# Designing an antibody Fv against a DUF1330 protein

Target, a DUF1330 domain-containing protein from Caulobacteraceae: MTDTPTAKAYVINEIVVTDPDRYAEYAALAKPTVEAFGGRYMVRGGAGQALVGEPPAARIVVLEFPDRPTALAWRASPDYQAALRIREAASTSRVYVVDGV

Starting antibody Fv: VH: EVQLLESGGGLVQPGGSLRLSCAASGFTLGDYGMSWVRQAPGKGLELVSDIDYYEDKEATYYSDSVKDRFTISRDDSKNTLYLQMNSLRAEDTAVYYCTVNSALALAYWGQGTLVTVSS VL: DIQLTQSPSSLSASVGDRVTITCRASQSISESVLSELHWYQQKPGKAPKLLIYRASLLQSGVPSRFSGSGSGTDFTLTISSLQPEDFATYYCQHSSLYGSTFGGGTKVEIK

This is the structural model for those sequences.
């Protein structure tokens, strides 16, 4: 903890919701799983504004995790994977992880 | 630092009302689930109410002992949680704690505020 | 609607002793972040504090002499070497999206 600070990791979600009621079910299940892996929501459901280029997806969610391995472990976890199946039936998305500074 | 400061407790007669407040600092209250937990003198802990927010939807829970008499709410602009307690009974006498939920555990607790319901 | 039974209701032990407290659930608790068992410590006159979450994970800042274990209906909190500052009442809690329940507490007294 003191020798080599680990960069945070950010999971960036660009989501088009097609079934809002099912998506809300996903969100209720997903939030405890994020918190269980030490994650927190940095951006939660705001539509973006394009400054240059194409506009963003209708919904942006950015999650912060202590490091990339933790973010990937969260995404692979059984509880999150179960929630994800609900999300996949209720939306389309592009999701990726980036390291912070 | 995360801090939770409860206020609004006191002595009230049966049938009366009180509103408890919990001022939060060091975090954004609206980002987490919040709970009220009470402890009657010499007794154990009892969940009173929960509030959380999921994708534009507010979710609340009340224990059967307080349902229809107590209302949990929050004011995100003041970073404050509330508990409106109506139709108070002697069995509502307790210290009331405000807590922050993370991963469904009660991760941080305030110091508590005493409510005494007595003639 | 899971009821939790803690035992013993109280105990007395010496500094250095290994102490085990049990919590039994009326229904099986699955190992899921959506339905979990937690442990809290409450010292006299103070608010409770979280010790163990998800049955076995240590909360930040909690000494390593505390550990939790168990699954299904039977859960334990262990203090491997009791210290004077561990005089307190310990509570288990089951939590879910639909509410939570606490055990009745176990009071630990230092001889």
């Amino acid at each position: 903890m003191t020798d080599t600070p680990t960069a945070k990791a950010y999971v960036i979600n660009e989501i088009v919701v097609t079934d809002p009621d099912r998506y809300a079910e996903y969100a209720a299940l997903a939030k405890p799983t994020v918190e269980a892996f030490g994650g927190r929501y940095m951006v939660r459901g705001g539509a973006g504004q394009a400054l240059v280029g194409e506009p963003p997806a209708a919904r942006i969610v950015v999650l912060e995790f202590p490091d990339r391995p933790t973010a990937l472990a969260w995404r692979a976890s059984p509880d999150y994977q179960a929630a994800l199946r609900i999300r996949e039936a209720a939306s389309t998305s592009r999701v990726y992880v980036v390291d912070g500074v | 630092e995360v801090q939770l400061l409860e206020s609004g407790g006191g002595l009230v007669q049966p049938g009366g009302s009180l509103r408890l407040s919990c001022a939060a600092s060091g975090f954004t209250l609206g980002d987490y689930g919040m709970s009220w937990v009470r402890q009657a003198p010499g007794k154990g802990l009892e969940l009173v109410s929960d509030i959380d927010y999921y994708e534009d939807k507010e979710a609340t829970y009340y224990s059967d002992s307080v349902k229809d008499r107590f209302t949990i709410s929050r004011d995100d602009s003041k970073n404050t949680l509330y508990l409106q307690m109506n139709s108070l009974r002697a069995e509502d006498t307790a210290v009331y704690y405000c807590t922050v939920n993370s991963a469904l555990a009660l991760a941080y607790w305030g110091q508590g505020t005493l409510v005494t319901v007595s003639s | 609607d899971i009821q939790l039974t803690q035992s013993p209701s109280s105990l007395s032990a010496s500094v250095g002793d290994r102490v085990t407290i049990t919590c039994r659930a009326s229904q099986s608790i699955s190992e899921s972040v959506l339905s979990e068992l937690h442990w809290y410590q409450q010292k006299p006159g103070k608010a409770p504090k979280l010790l163990i979450y998800r049955a076995s994970l240590l909360q930040s800042g909690v000494p390593s002499r505390f550990s939790g274990s168990g699954s299904g209906t039977d859960f334990t909190l262990t203090i491997s070497s009791l210290q004077p500052e561990d005089f307190a009442t310990y509570y288990c809690q089951h939590s879910s999206l639909y509410g939570s329940t606490f055990g009745g507490g176990t009071k630990v007294e230092i001889k």

The site centers on the target's helical stretch from Tyr23 to Phe37, together with Asp79 and strand residues including Arg40, Arg44 and Arg59. Initially, heavy-chain Asp52 and Glu55 form salt bridges with target Lys31 and Arg59, respectively, while light-chain Val33 and Leu34 cover target Pro32.

Numbering runs sequentially along each chain. All structures and outcomes here are computed predictions, untested by experiment.

## CDR-H2 and CDR-L1

Q: Trial 1 makes heavy-chain Lys57Phe. What happens?

A: Predicted binding is much stronger, and this variant becomes the parent sequence, the base for further mutations. Lysine formed a salt bridge with target Asp21 and touched Ala24. Phenylalanine lies against target Tyr23, Ala24, Ala27 and Arg59, while other heavy-chain residues gain hydrogen bonds to target Tyr23, Lys31 and Arg44. Either broader packing or removing a positive charge near that Arg59 could contribute.

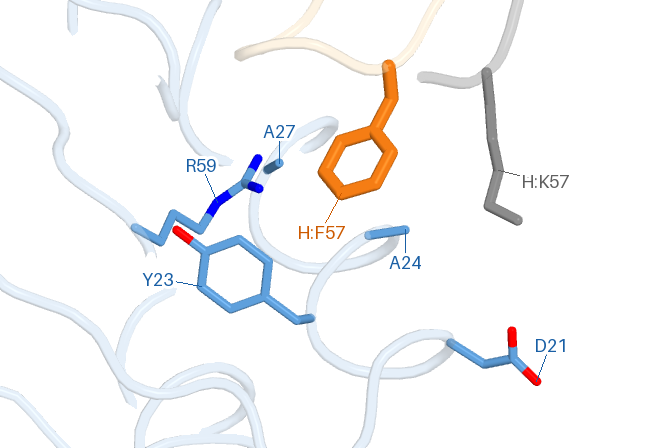
Heavy-chain Lys57Phe, with the old side chain gray, the new one orange, and target Asp21, Tyr23, Ala24, Ala27 and Arg59 blue. Dashes in these pictures mark polar contacts in a single prediction; the description keeps to bonds found in a majority of the models.

Q: How does trial 2, heavy-chain Gly30Ile with light-chain Val33Ile, fare?

A: The modelled interface improves, and both mutations are kept. Heavy-chain position 30 retains its backbone hydrogen bond to target Arg44. The light-chain valine touched target Thr33 and Asp79; isoleucine covers Pro32, Thr33 and Ala36 and makes a backbone hydrogen bond to Asp79. Nonpolar coverage may help, but neither mutation is tested alone.

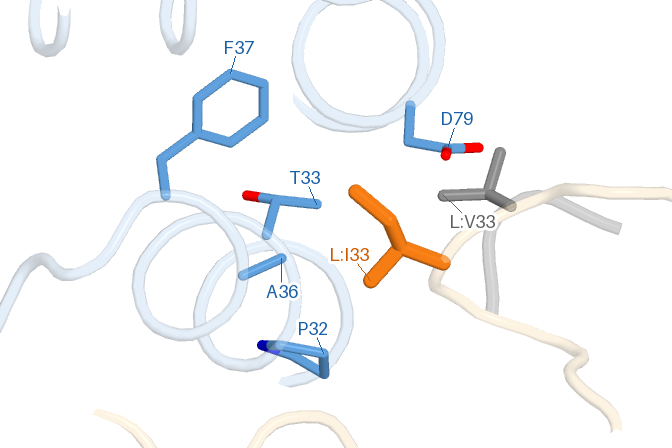
Light-chain Val33Ile beside target Pro32, Thr33, Ala36 and Asp79, with the old binder laid onto the new pose.

Q: What follows from trial 3, heavy-chain Glu55Asp and Phe57Tyr with light-chain Leu97Phe?

A: It greatly underperforms in silico and is dropped. No reliable pose emerges, so the new contacts are unknown. Heavy-chain Glu55 had bonded to target Tyr23 and Arg59. The shorter aspartate might not reach both, though either new ring could also be responsible.

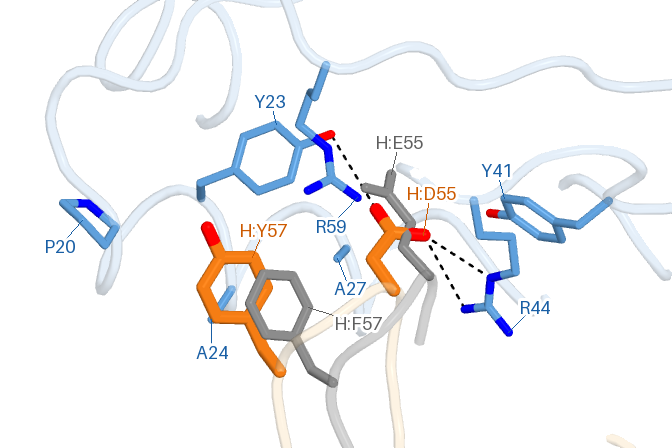
Heavy-chain Glu55Asp and Phe57Tyr with target Tyr23, Ala27, Tyr41 and Arg59.

## CDR-H3, CDR-H1 and the light-chain loops

Q: Trial 4 combines heavy-chain Ala103Met and Leu104Ala with light-chain Ser32Thr. What is the effect?

A: The modelled interface deteriorates sharply, so the parent sequence stays. Methionine merely repeats alanine's contacts with target Glu35 and Ala36. Shortening heavy-chain Leu104 removes its contact with target Pro32, and light-chain positions 32 and 33 lose their hydrogen bonds to target Asp79. These uncompensated losses plausibly explain the decline.

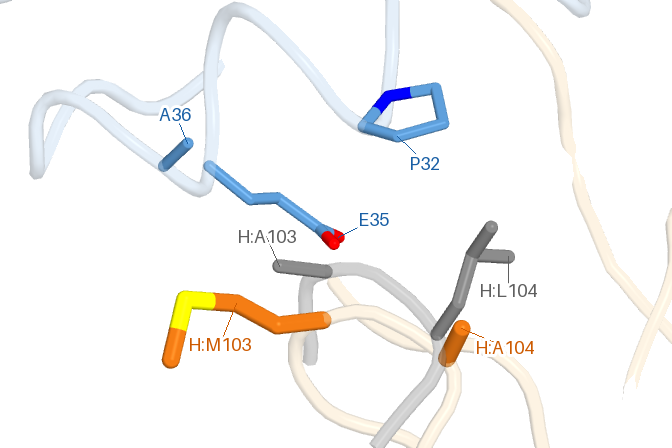
Heavy-chain Ala103Met and Leu104Ala with target Pro32, Glu35 and Ala36.

Q: What about trial 5, heavy-chain Asp31Tyr, Tyr53Asn and Ser102Thr?

A: Predicted binding is weaker, and the mutations are discarded. Position 31 trades its salt bridge with target Arg44 for packing there and a backbone hydrogen bond to target Lys31. The other two positions keep their contacts, suggesting that an acid suits this arginine-rich patch.

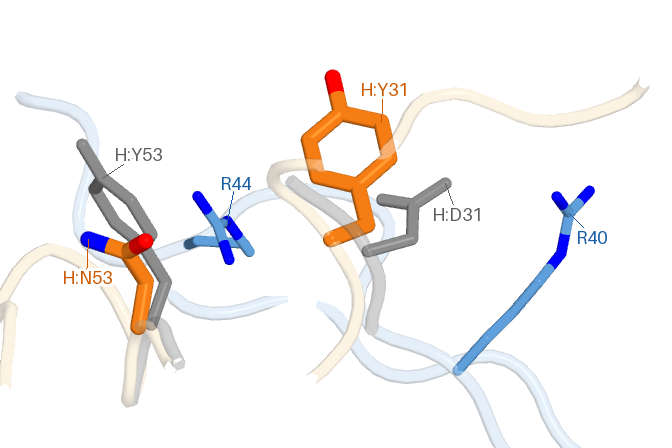
Heavy-chain Asp31Tyr and Tyr53Asn with target Arg40 and Arg44.

Q: Trial 6 makes light-chain Ile33Leu and Leu97Phe. How does it compare?

A: It underperforms the parent sequence in silico and is set aside. Position 33 leaves target Pro32 and gains packing against Phe37 and Asp79, while position 97 still meets target Ala28 and Leu29. Side-chain branching may matter near the proline, but the bulkier phenylalanine could also fit less well.

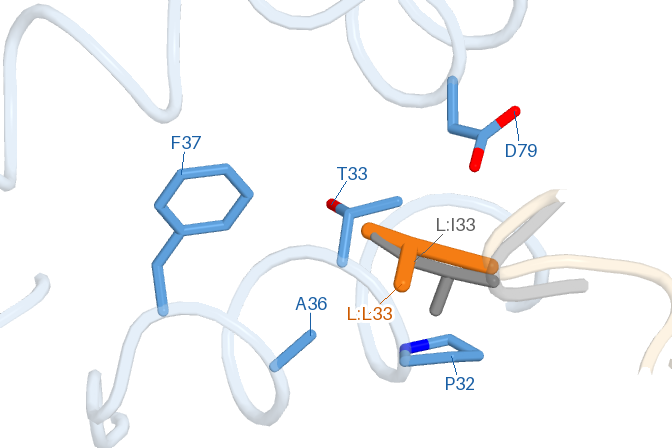
Light-chain Ile33Leu with target Pro32, Thr33, Ala36, Phe37 and Asp79.

Q: What does light-chain Gly99Ser do in trial 7?

A: Predicted binding is essentially unchanged, and glycine stays. Neither residue contacts the target consistently, which probably explains the tolerance.

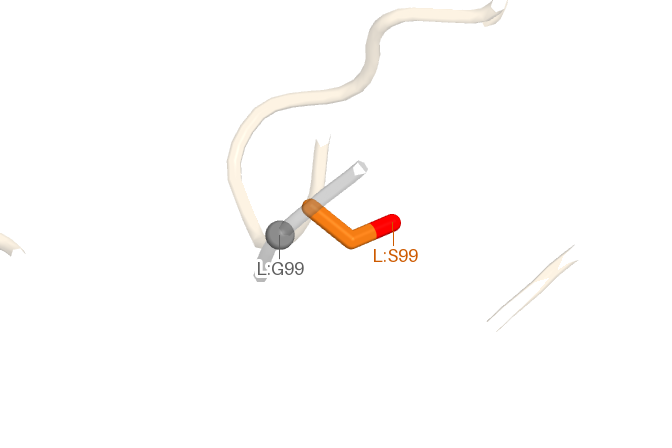
Light-chain Gly99Ser, with no target residue close enough to draw.

## The loops facing target Arg44, Glu35 and Asp79

Q: Trial 8 introduces heavy-chain Tyr32Arg, Asp56Tyr and Ala103Pro. What results?

A: Predicted binding is far weaker, and nothing is kept. The antibody cannot be placed with confidence. Previously, heavy-chain Asp56 paired its backbone with that of target Arg44 and its charge with target Arg59. Tyrosine removes that charge, and proline may disturb the backbone hydrogen bond from position 103 to target Glu35. The individual effects remain unresolved.

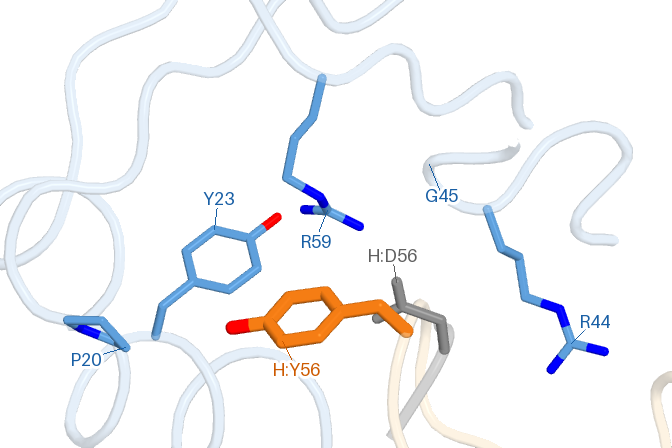
Heavy-chain Asp56Tyr with target Tyr23, Arg44, Gly45 and Arg59.

Q: And trial 9, heavy-chain Ile30Asp, Gly33Trp and Glu55Gln?

A: This variant underperforms by a wide margin in silico and is rejected. Its pose is uncertain. Glutamine cannot preserve the salt bridge to target Arg59, and tryptophan might crowd the spot where glycine only grazed target Lys31.

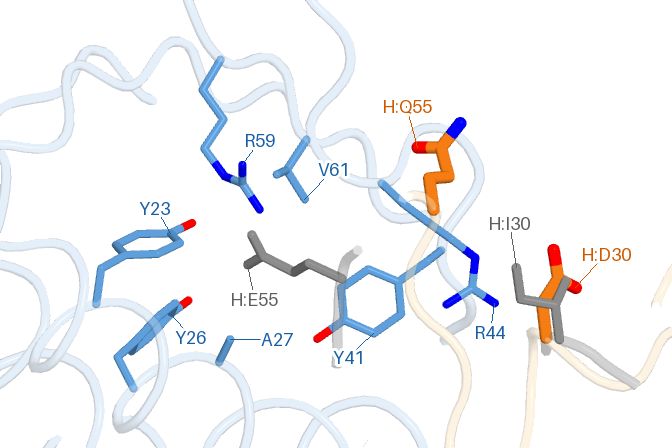
Heavy-chain Glu55Gln and Ile30Asp laid onto the earlier design's pose, with target Tyr23, Tyr41, Arg44 and Arg59.

Q: Trial 10 joins heavy-chain Tyr54Leu with light-chain Ser32Gly and Ile33Val. How does it fare?

A: The modelled interface deteriorates, leaving the parent sequence in place. Leucine keeps tyrosine's partners, target Ala27, Ala28 and Lys31, and valine keeps isoleucine's. Glycine loses serine's hydrogen bond to target Asp79, a possible cause, although the smaller hydrophobic side chains might also fit less snugly.

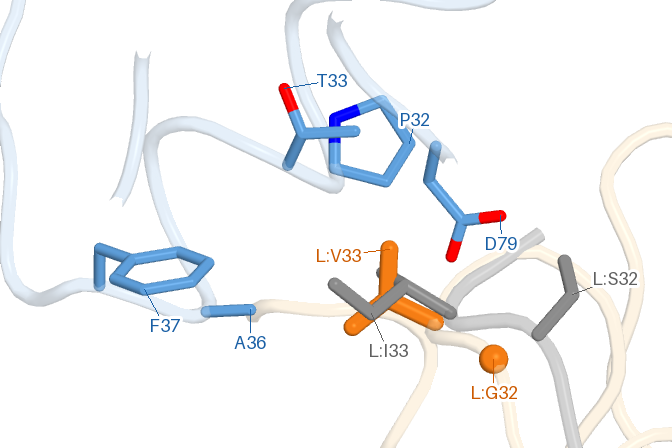
Light-chain Ile33Val and Ser32Gly with target Pro32, Thr33, Ala36 and Asp79.

Q: What comes of trial 11, heavy-chain Leu29Phe and Ser102Glu with light-chain Glu36Ala?

A: It outperforms in silico and becomes the parent sequence. Direct contacts do not explain why: position 102 still only brushes target Glu35, and the other two have no stable target contact before or after. Elsewhere, heavy-chain Asp31 gains a salt bridge with target Arg40, and light-chain Leu34 reaches target Asp79, suggesting an indirect adjustment of the loops.

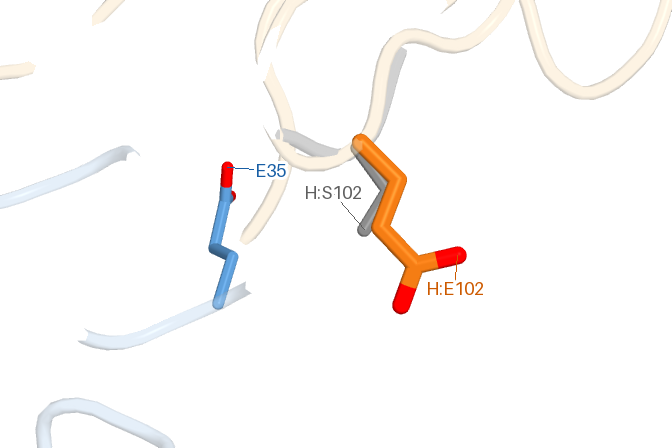
Heavy-chain Ser102Glu with target Glu35.

## CDR-H2 around target Ala27 and Arg59

Q: Trial 12 makes heavy-chain Ile30Gly and Phe57Lys. What changes?

A: Predicted binding weakens, so neither reversion is kept. Glycine preserves the backbone hydrogen bond to target Arg44 but loses the packing against it. Lysine only skims target Ala24, giving up the ring's broad contact, and restores a positive charge near target Arg59. Either mutation could contribute.

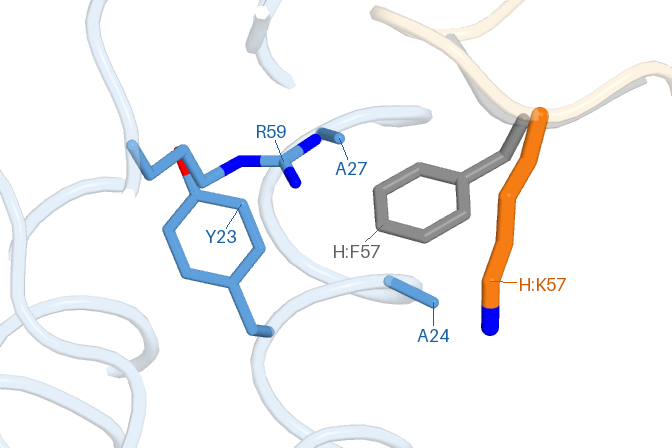
Heavy-chain Phe57Lys with target Tyr23, Ala24, Ala27 and Arg59.

Q: What does heavy-chain Phe57Glu do in trial 13?

A: It performs about equally in silico, and phenylalanine stays. Like lysine, glutamate loses the ring's contacts and only skims target Ala24. In both trials, heavy-chain Glu55 also loses contact with target Tyr41 and Val61. Aromatic packing therefore seems dispensable here, and avoiding positive charge better accounts for trial 1.

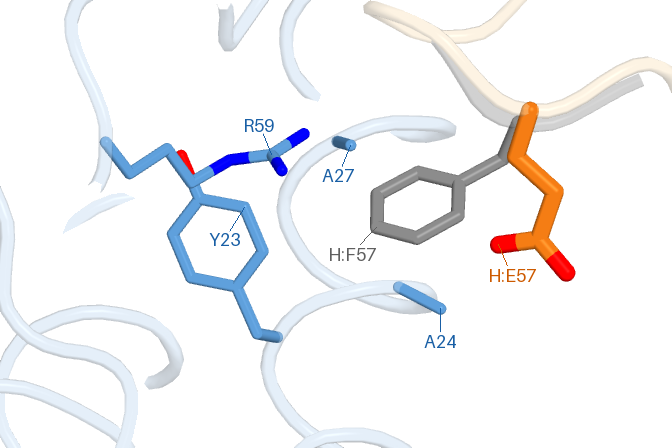
Heavy-chain Phe57Glu with target Tyr23, Ala24, Ala27 and Arg59.

Q: Trial 14 combines heavy-chain Ile30Tyr, Tyr54Trp and Glu55Trp. What happens?

A: The modelled interface deteriorates greatly, and all three are dropped. Heavy-chain Trp55 reaches target Val17 and Gly45 but forfeits the hydrogen bond to Tyr23 and the salt bridge to Arg59. Heavy-chain Trp54 loses contact with target Lys31. Backbone hydrogen bonds from heavy-chain positions 30, 53 and 56 also vanish, suggesting that the bulk displaces the loops.

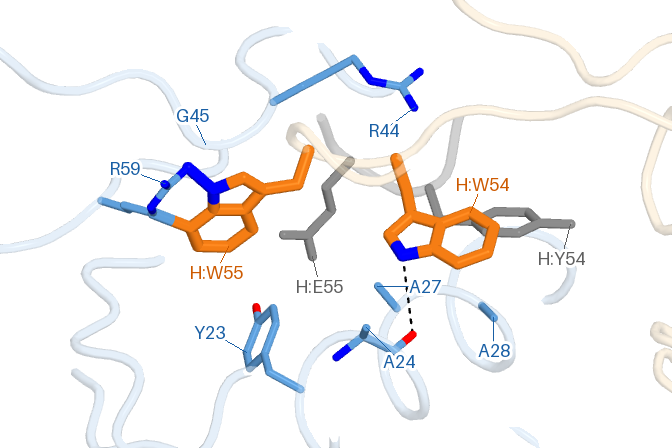
Heavy-chain Glu55Trp and Tyr54Trp with target Tyr23, Ala27, Ala28, Gly45 and Arg59.

Q: How does trial 15, heavy-chain Tyr54Arg with light-chain Ser32Ala, compare?

A: Predicted binding is much weaker, and the parent sequence stands. No dependable pose is found. The serine only lightly touched target Asp79 in this parent, so suspicion falls on arginine, which puts positive charge where tyrosine rested against target Ala27, Ala28 and Lys31. The pair does not isolate that effect.

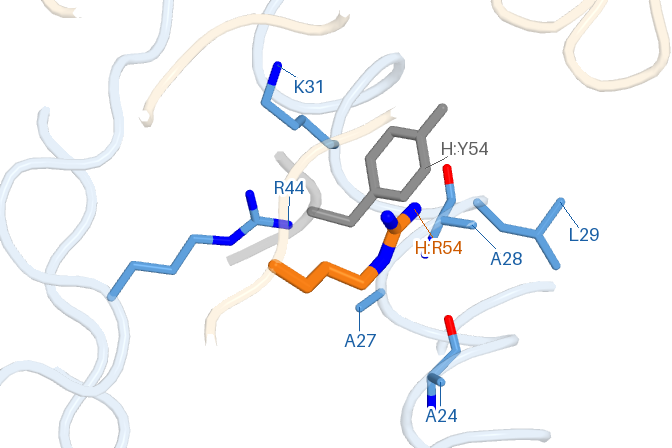
Heavy-chain Tyr54Arg with target Ala27, Ala28 and Lys31.

## The whole interface

The best design comes from trial 11 and far outperforms the start in silico, with a confidently predicted interface. It carries heavy-chain Leu29Phe, Gly30Ile, Lys57Phe and Ser102Glu, plus light-chain Val33Ile and Glu36Ala.

Final sequence: VH: EVQLLESGGGLVQPGGSLRLSCAASGFTFIDYGMSWVRQAPGKGLELVSDIDYYEDFEATYYSDSVKDRFTISRDDSKNTLYLQMNSLRAEDTAVYYCTVNEALALAYWGQGTLVTVSS VL: DIQLTQSPSSLSASVGDRVTITCRASQSISESILSALHWYQQKPGKAPKLLIYRASLLQSGVPSRFSGSGSGTDFTLTISSLQPEDFATYYCQHSSLYGSTFGGGTKVEIK

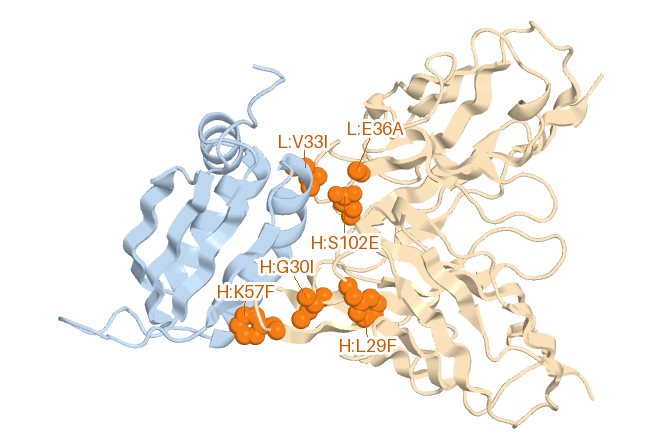
The final complex, with the target pale blue, the binder pale orange, and side chains that differ from the start as orange spheres.

The predictions favor acids facing the target's basic residues: heavy-chain Asp31 at target Arg40 and Arg44, heavy-chain Asp52 at target Lys31, and heavy-chain Glu55 and Asp56 at target Arg59. Along the target's helical face, they favor packing from heavy-chain Tyr54, Ala103 and Leu104 and light-chain Ile33, Leu34 and Leu97. Backbone hydrogen bonds to target Lys31, Glu35, Arg44 and Asp79 complete the modelled fit.

Heavy-chain position 57 accepts phenylalanine or glutamate, while lysine is disfavored. Less certainly, because the mutations came in groups, the predictions favor avoiding arginine or tryptophan at heavy-chain 54, replacement of heavy-chain Glu55, and shortening of heavy-chain Leu104.